# Fitting a minibinder to a Chitinophaga Orf3-like protein

How does a helical binder settle onto loops that mix acidic side chains, hydrophobic groups and exposed backbone? Covering such a surface displaces water, and any polar group that gets buried needs a new partner. The target posing this problem is the plasmid pRiA4b Orf3-like domain-containing protein from Chitinophaga.

Target sequence: MIYQFLITLKESDPLVWRRIAVPADYTLYKLHMAIQGAFGWENSHLFQFSQTGFMDKICYGYPGDDIDPEVTTIDARKTKVSRIFKKEGQTYCYIYDFGDGWDHQIIFEKTLAGDLNAPYCIDGKGACPPEDVGGLSGYYQMVKILNKKSHPGKAQYIQWLGLVDGEKWNAELCSIRETNKRLLLLAK

Starting minibinder, 87 residues: GFEEFKAKVLELIEALKTNVPAAVEIAKDLIEHTSLHEPEIKNEEEAHELLEEIYEEIMNIEETEETKEYKFLLRRLFKELRHFLNR

Computed backbone of the complex, before any changes:
């Protein structure tokens, strides 16, 4: 059994989304890792899943040394995706990095027959913002600077991103092949 | 590095006392800075003392209709900052 999800980075322009398939016996933690691989992120920040958004009082993430008495954080490592996603078309929220605020809509699109050893990216659109770029506003600033002929901040972005000198940022670039290389690292 | 972290923490502590909405934006900036400079900050004993001060000031915010959402958000942002220093 395979679950298919559409994961959309909310309010992104151009719109950034990835359609992924995962084993139906995944935990929410494994789904989080699949989203990390799909978006090219490093799992270096906190995350949560919730019904309506970041301000929800019930969420799934790392329970732990929680200082917020109003929030119940359920352990994502112990919660199956099948406990949350019951109906095709059901939506959920995923946020990664509470500072940069990478907020996503998840749509549970369908159940498929078959087996997977790793998450698989079926389709996608848009380039994923780099880790720690400063949310969507920081990302738009980065893109603007990188796409200028000359700017004092450009060399720093080039070096930070590992780009070739003079390279521009293609905000439309979505390589399914490179995405699936990252996802394959999550095999078994 | 750490000197920039410390300056940002002091700015955050002042905003937590006097301008709670501004403190949210300062906390987000501090998280980003800490993420980018983690090795230089994480190993400083004073960084952990500054974390305790931030926590105390967040908990000291008087909860009103105007501050309750900001206070909630600040507690969530603090979890992120603590995550970086304690992992």
């Amino acid at each position: 059994m395979i679950y298919q999800f559409l994961i959309t980075l909310k309010e992104s322009d151009p719109l950034v989304w990835r359609r992924i398939a995962v084993p139906a016996d995944y935990t929410l933690y494994k789904l989080h890792m699949a989203i990390q691989g799909a978006f090219g992120w490093e799992n270096s920040h906190l995350f949560q899943f919730s019904q309506t958004g970041f301000m929800d009082k019930i969420c799934y993430g790392y329970p732990g040394d929680d200082i917020d008495p109003e929030v119940t954080t359920i352990d994502a490592r112990k919660t199956k995706v099948s406990r949350i996603f019951k109906k095709e078309g059901q939506t959920y929220c995923y946020i990664y990095d509470f500072g940069d605020g990478w907020d996503h809509q998840i749509i549970f699109e369908k159940t498929l027959a078959g087996d997977l050893n790793a998450p698989y990216c079926i389709d996608g659109k848009g380039a994923c913002p780099p880790e720690d770029v400063g949310g969507l506003s920081g990302y738009y600033q980065m893109v603007k600077i990188l796409n200028k002929k000359s700017h004092p901040g450009k060399a720093q972005y080039i070096q930070w991103l590992g780009l070739v000198d003079g390279e521009k940022w293609n905000a439309e670039l979505c390589s399914i092949r490179e995405t699936n290389k990252r996802l394959l690292l999550l095999a078994k | 590095g750490f000197e920039e972290f410390k300056a940002k923490v002091l700015e955050l502590i002042e905003a937590l006392k006097t301008n709670v909405p501004a403190a949210v934006e300062i906390a987000k900036d501090l998280i980003e800075h800490t993420s980018l400079h983690e090795p230089e900050i994480k190993n400083e004993e004073e960084a952990h003392e500054l974390l305790e001060e931030i926590y105390e000031e967040i908990m000291n915010i008087e909860e009103t209709e105007e501050t309750k959402e900001y206070k909630f958000l600040l507690r969530r942002l603090f979890k992120e900052l603590r995550h970086f220093l304690n992992r």

Every structure and every effect on binding here is a computed judgment about the interface, not a measurement. Each trial makes substitutions in the template, meaning the best binder so far.

## Trial 1: E80→W

Q: Would you keep E80→W or drop it?

A: Drop it; predicted binding suffers badly. In binder helix 4, E80 hydrogen-bonds to target H45 and to the backbone of target L46 and F98. With tryptophan, the binder cannot be placed reliably, probably because the bulky ring cannot accept those bonds.

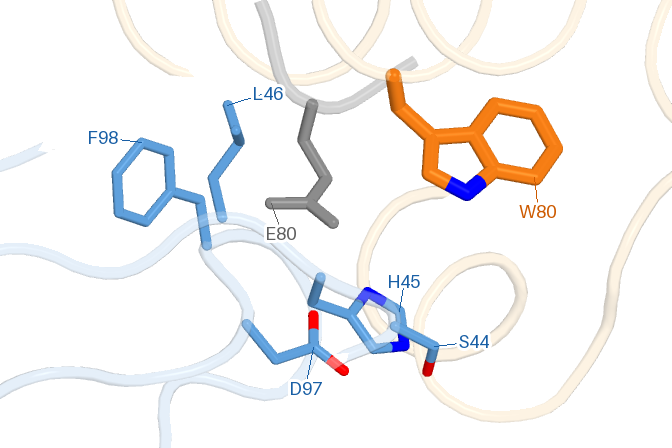
E80→W, overlaid on the template's pose near target H45, L46 and F98, with the old side chain gray, the new orange and target residues blue. The close-ups each come from a single predicted structure, whose polar contacts are dashed; a bond that most other predictions lack is treated as absent in the text.

## Trial 2: S35→A

Q: How would S35→A change engagement with the target?

A: It leaves modelled engagement about the same. Alanine gives up this helix 2 serine's hydrogen bonds to target H45 and D132. Binder H83 gains one to the backbone of target S44, which may compensate.

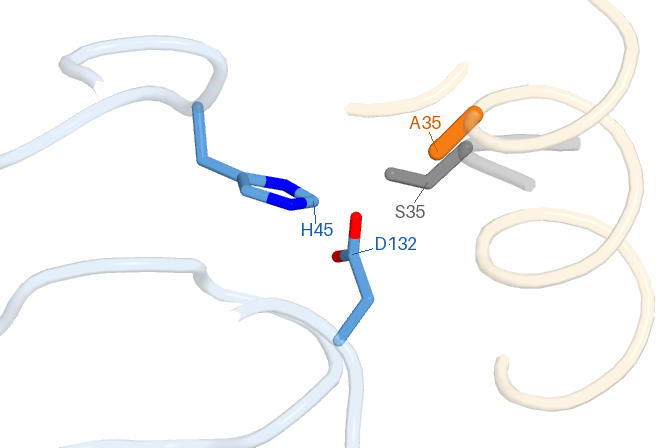
S35→A beside target H45 and D132.

## Trial 3: L36→I

Q: Does L36→I weaken or strengthen the grip?

A: Neither; the predicted grip is essentially unchanged. Leucine in helix 2 rests against target D132, while isoleucine finds no lasting partner, suggesting that this contact contributes little.

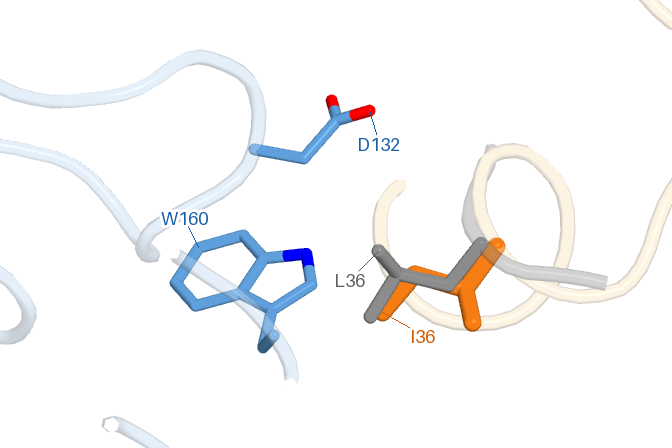
L36→I near target D132 and W160.

## Trial 4: F72→V

Q: Would F72→V bind better or worse than the template?

A: Worse, by prediction. From helix 4, phenylalanine spans target M55, K57 and V71; the smaller valine reaches only M55. Binder helix 2 also loses contacts with target G99 and H45.

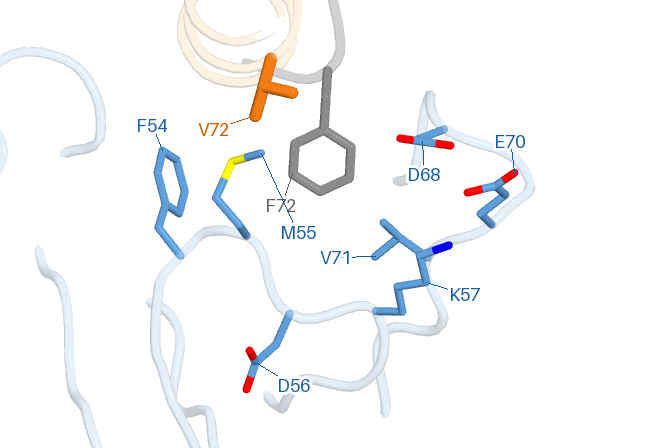
F72→V among target M55, K57 and V71.

## Trial 5: R76→E

Q: True or false: R76→E would boost affinity.

A: False; predicted affinity falls sharply. Arginine in helix 4 hydrogen-bonds to target Q48 and lies against target F54. Glutamate yields no trustworthy docking, plausibly because it is shorter and brings negative charge toward an acidic surface.

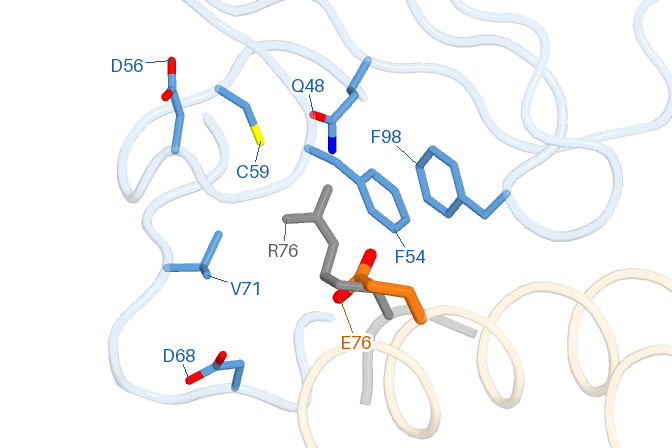
R76→E with target Q48, F54, D56 and D68.

## Trial 6: F72→I

Q: What does F72→I do to affinity?

A: It lowers the computed affinity. Like valine, isoleucine retains target M55 but loses K57 and V71. Hydrophobicity alone seems insufficient without the ring's reach.

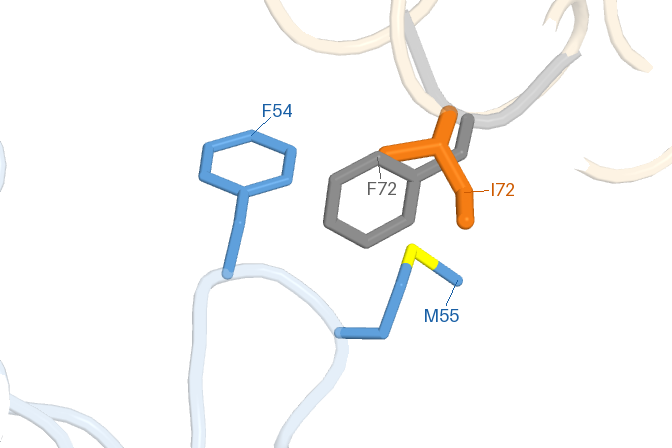
F72→I near target F54 and M55, with the template overlaid on the new pose.

## Trial 7: E32→R

Q: Is E32→R one to keep or drop?

A: Keep it; predicted binding improves greatly. The helix 2 glutamate sits close to target D100, negative against negative. Arginine forms a salt bridge there and also touches target D132 and G134. Turning repulsion into attraction likely explains the gain, and this variant becomes the template.

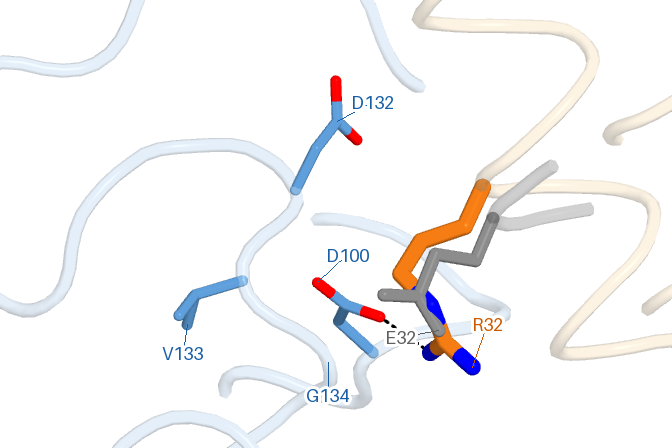
E32→R beside target D100, D132 and G134.

## Trial 8: L36→I

Q: With binder R32 in place, how would L36→I change engagement?

A: Computed engagement again holds level. This time both isomers lean on target D132, so they appear interchangeable. The template retains leucine.

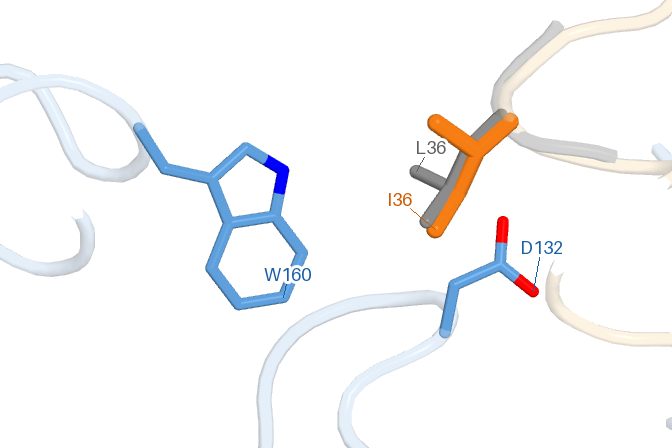
L36→I with target D132 and W160.

## Trial 9: L73→I + R76→K

Q: Does L73→I + R76→K loosen or tighten the grip?

A: It tightens the predicted grip. In helix 4, isoleucine preserves leucine's contact with target F54. Lysine keeps arginine's contacts with target Q48, F54 and F98, and adds a hydrogen bond to the F54 backbone. That bond may help, but neither substitution is tested alone. Both enter the template.

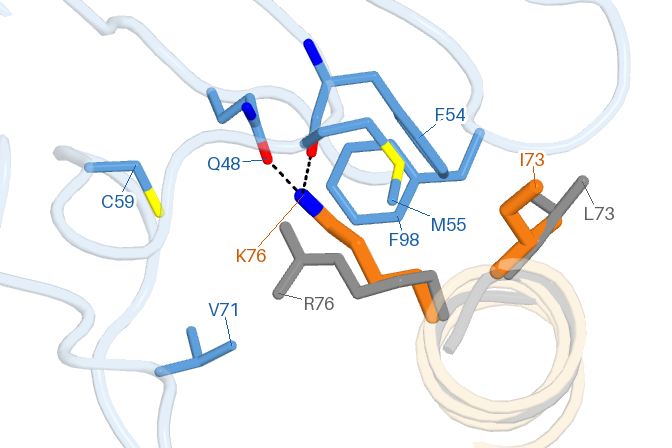
L73→I + R76→K among target Q48, F54, M55 and F98.

## Trial 10: E69→K + E80→P

Q: Would E69→K + E80→P bind better or worse than the template?

A: It is expected to bind worse. At binder position 69 in helix 4, contact with target M55 fades. Proline at 80 still touches target L46 and F98, but forfeits glutamate's hydrogen bonds and may strain the helix. Either substitution could contribute.

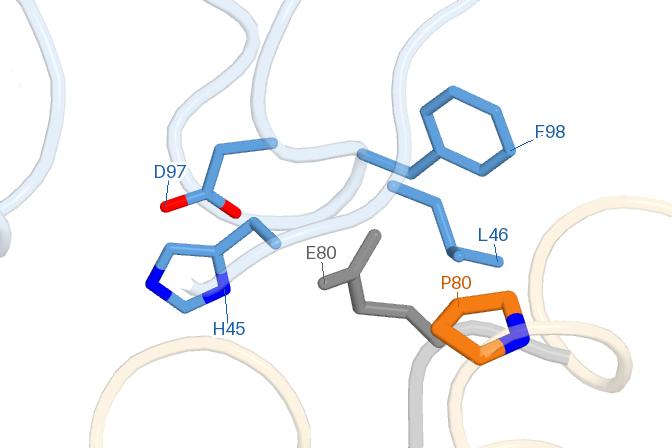
E80→P near target H45, L46 and F98.

## Trial 11: F84→V

Q: True or false: F84→V would raise affinity.

A: True; predicted affinity goes up. Phenylalanine in helix 4 lies against target S44 and H45, which valine merely grazes, so local contacts do not explain the gain. Perhaps less bulk lets the binder settle differently: its R32 now hydrogen-bonds to the backbone of target D132. Valine joins the template.

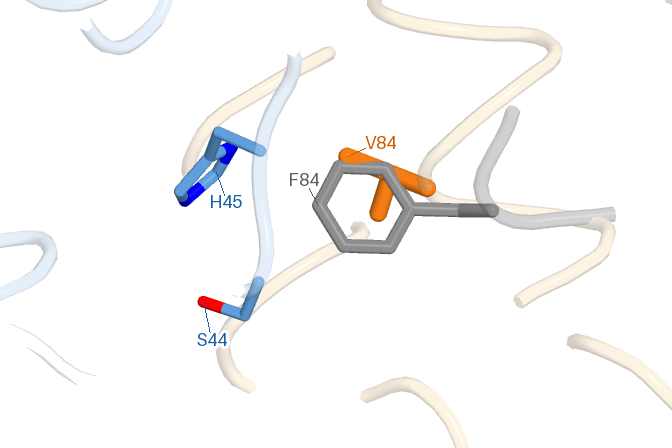
F84→V beside target S44 and H45.

## Trial 12: R82→K + H83→F

Q: What does R82→K + H83→F do to affinity?

A: It leaves predicted affinity about unchanged. In helix 4, lysine loses arginine's salt bridge and backbone hydrogen bond to target D65. Phenylalanine keeps histidine's contacts with target H45 and L46 and adds target Y62. Loss and gain may cancel; the template stands.

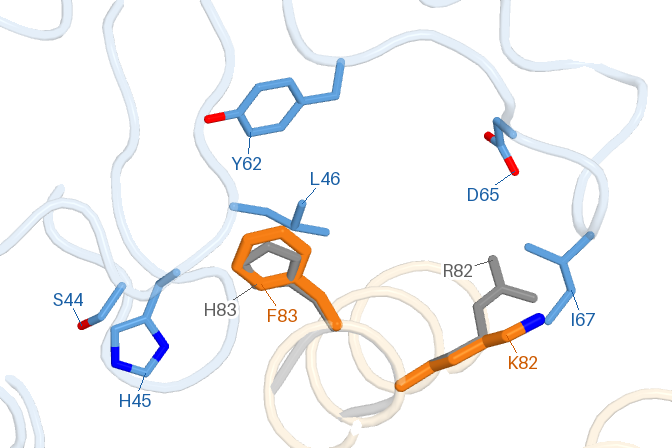
R82→K + H83→F with target H45, L46, Y62 and D65.

## Trial 13: M59→F

Q: Would you keep M59→F or drop it?

A: Either way, modelled binding hardly shifts. Methionine in helix 3 only brushes target I67, and phenylalanine makes no consistent contact, so the position looks peripheral. Methionine stays.

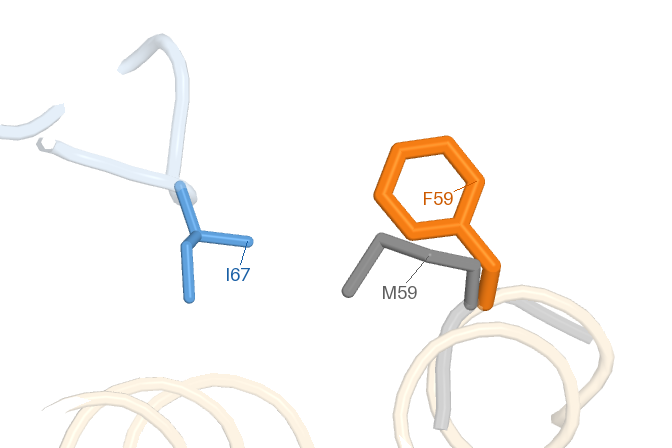
M59→F near target I67.

## Trial 14: K28→R

Q: How would K28→R alter engagement?

A: Predicted engagement stays much the same. Both side chains reach from helix 2 to target G99. Arginine adds a hydrogen bond to its backbone without evident benefit, and the template keeps lysine.

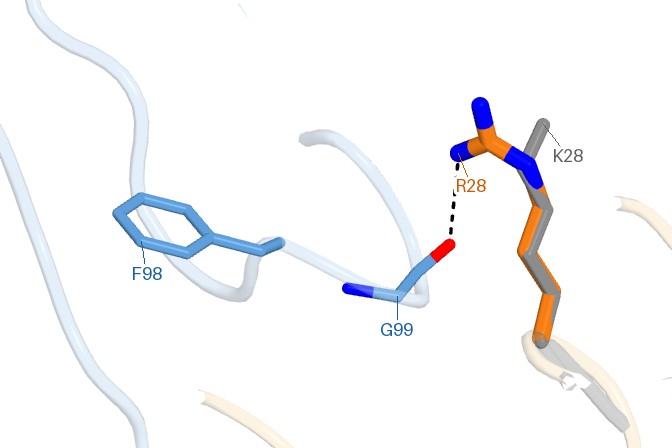
K28→R beside target F98 and G99.

## Trial 15: M59→Y + E80→R

Q: Does M59→Y + E80→R weaken or strengthen the grip?

A: It weakens the predicted grip severely, and no dependable complex emerges. Binder M59 scarcely meets the target, whereas binder E80 hydrogen-bonds to target H45, L46 and F98. Arginine cannot replace glutamate as an acceptor, making it the likelier cause, though the pairing prevents certainty.

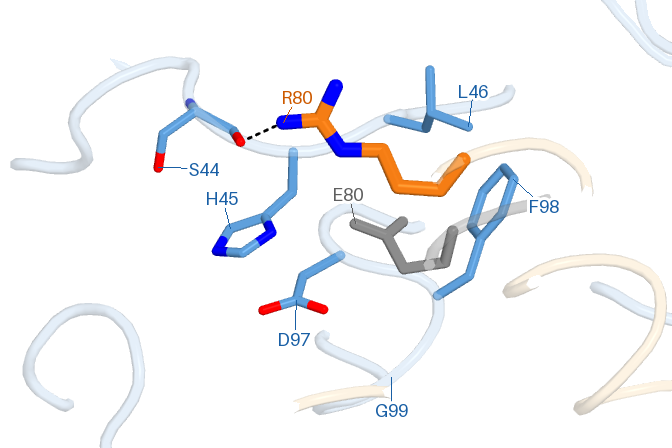
E80→R among target H45, L46, D97 and F98.

## What this target wants

The best design comes from trial 11 and carries E32→R + L73→I + R76→K + F84→V. It is predicted to bind far better than the start, with a confidently modelled interface.

Final sequence: GFEEFKAKVLELIEALKTNVPAAVEIAKDLIRHTSLHEPEIKNEEEAHELLEEIYEEIMNIEETEETKEYKFILRKLFKELRHVLNR

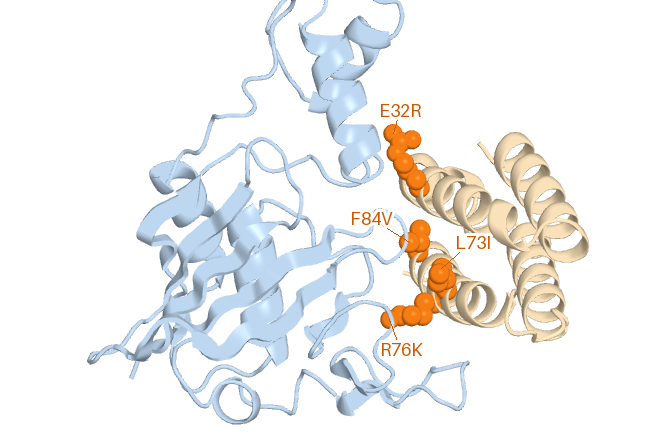
The final complex, with the target pale blue, the binder pale orange and side chains differing from the start as orange spheres.

The predictions favor an interface carried by binder helix 4: glutamate at 80 to accept hydrogen bonds despite nearby target D97, phenylalanine at 72 to span target M55, K57 and V71, and a positive hydrogen-bond donor at 76, preferably lysine paired with isoleucine at 73. They also favor valine over phenylalanine at binder position 84, and arginine at 32 in helix 2, facing the target's acidic loops.

Binder positions 28, 35, 36 and 59 tolerate the single substitutions tried. The predictions argue against acidic side chains at binder positions 32 and 76, smaller branched ones at 72, and giving up the glutamate at 80.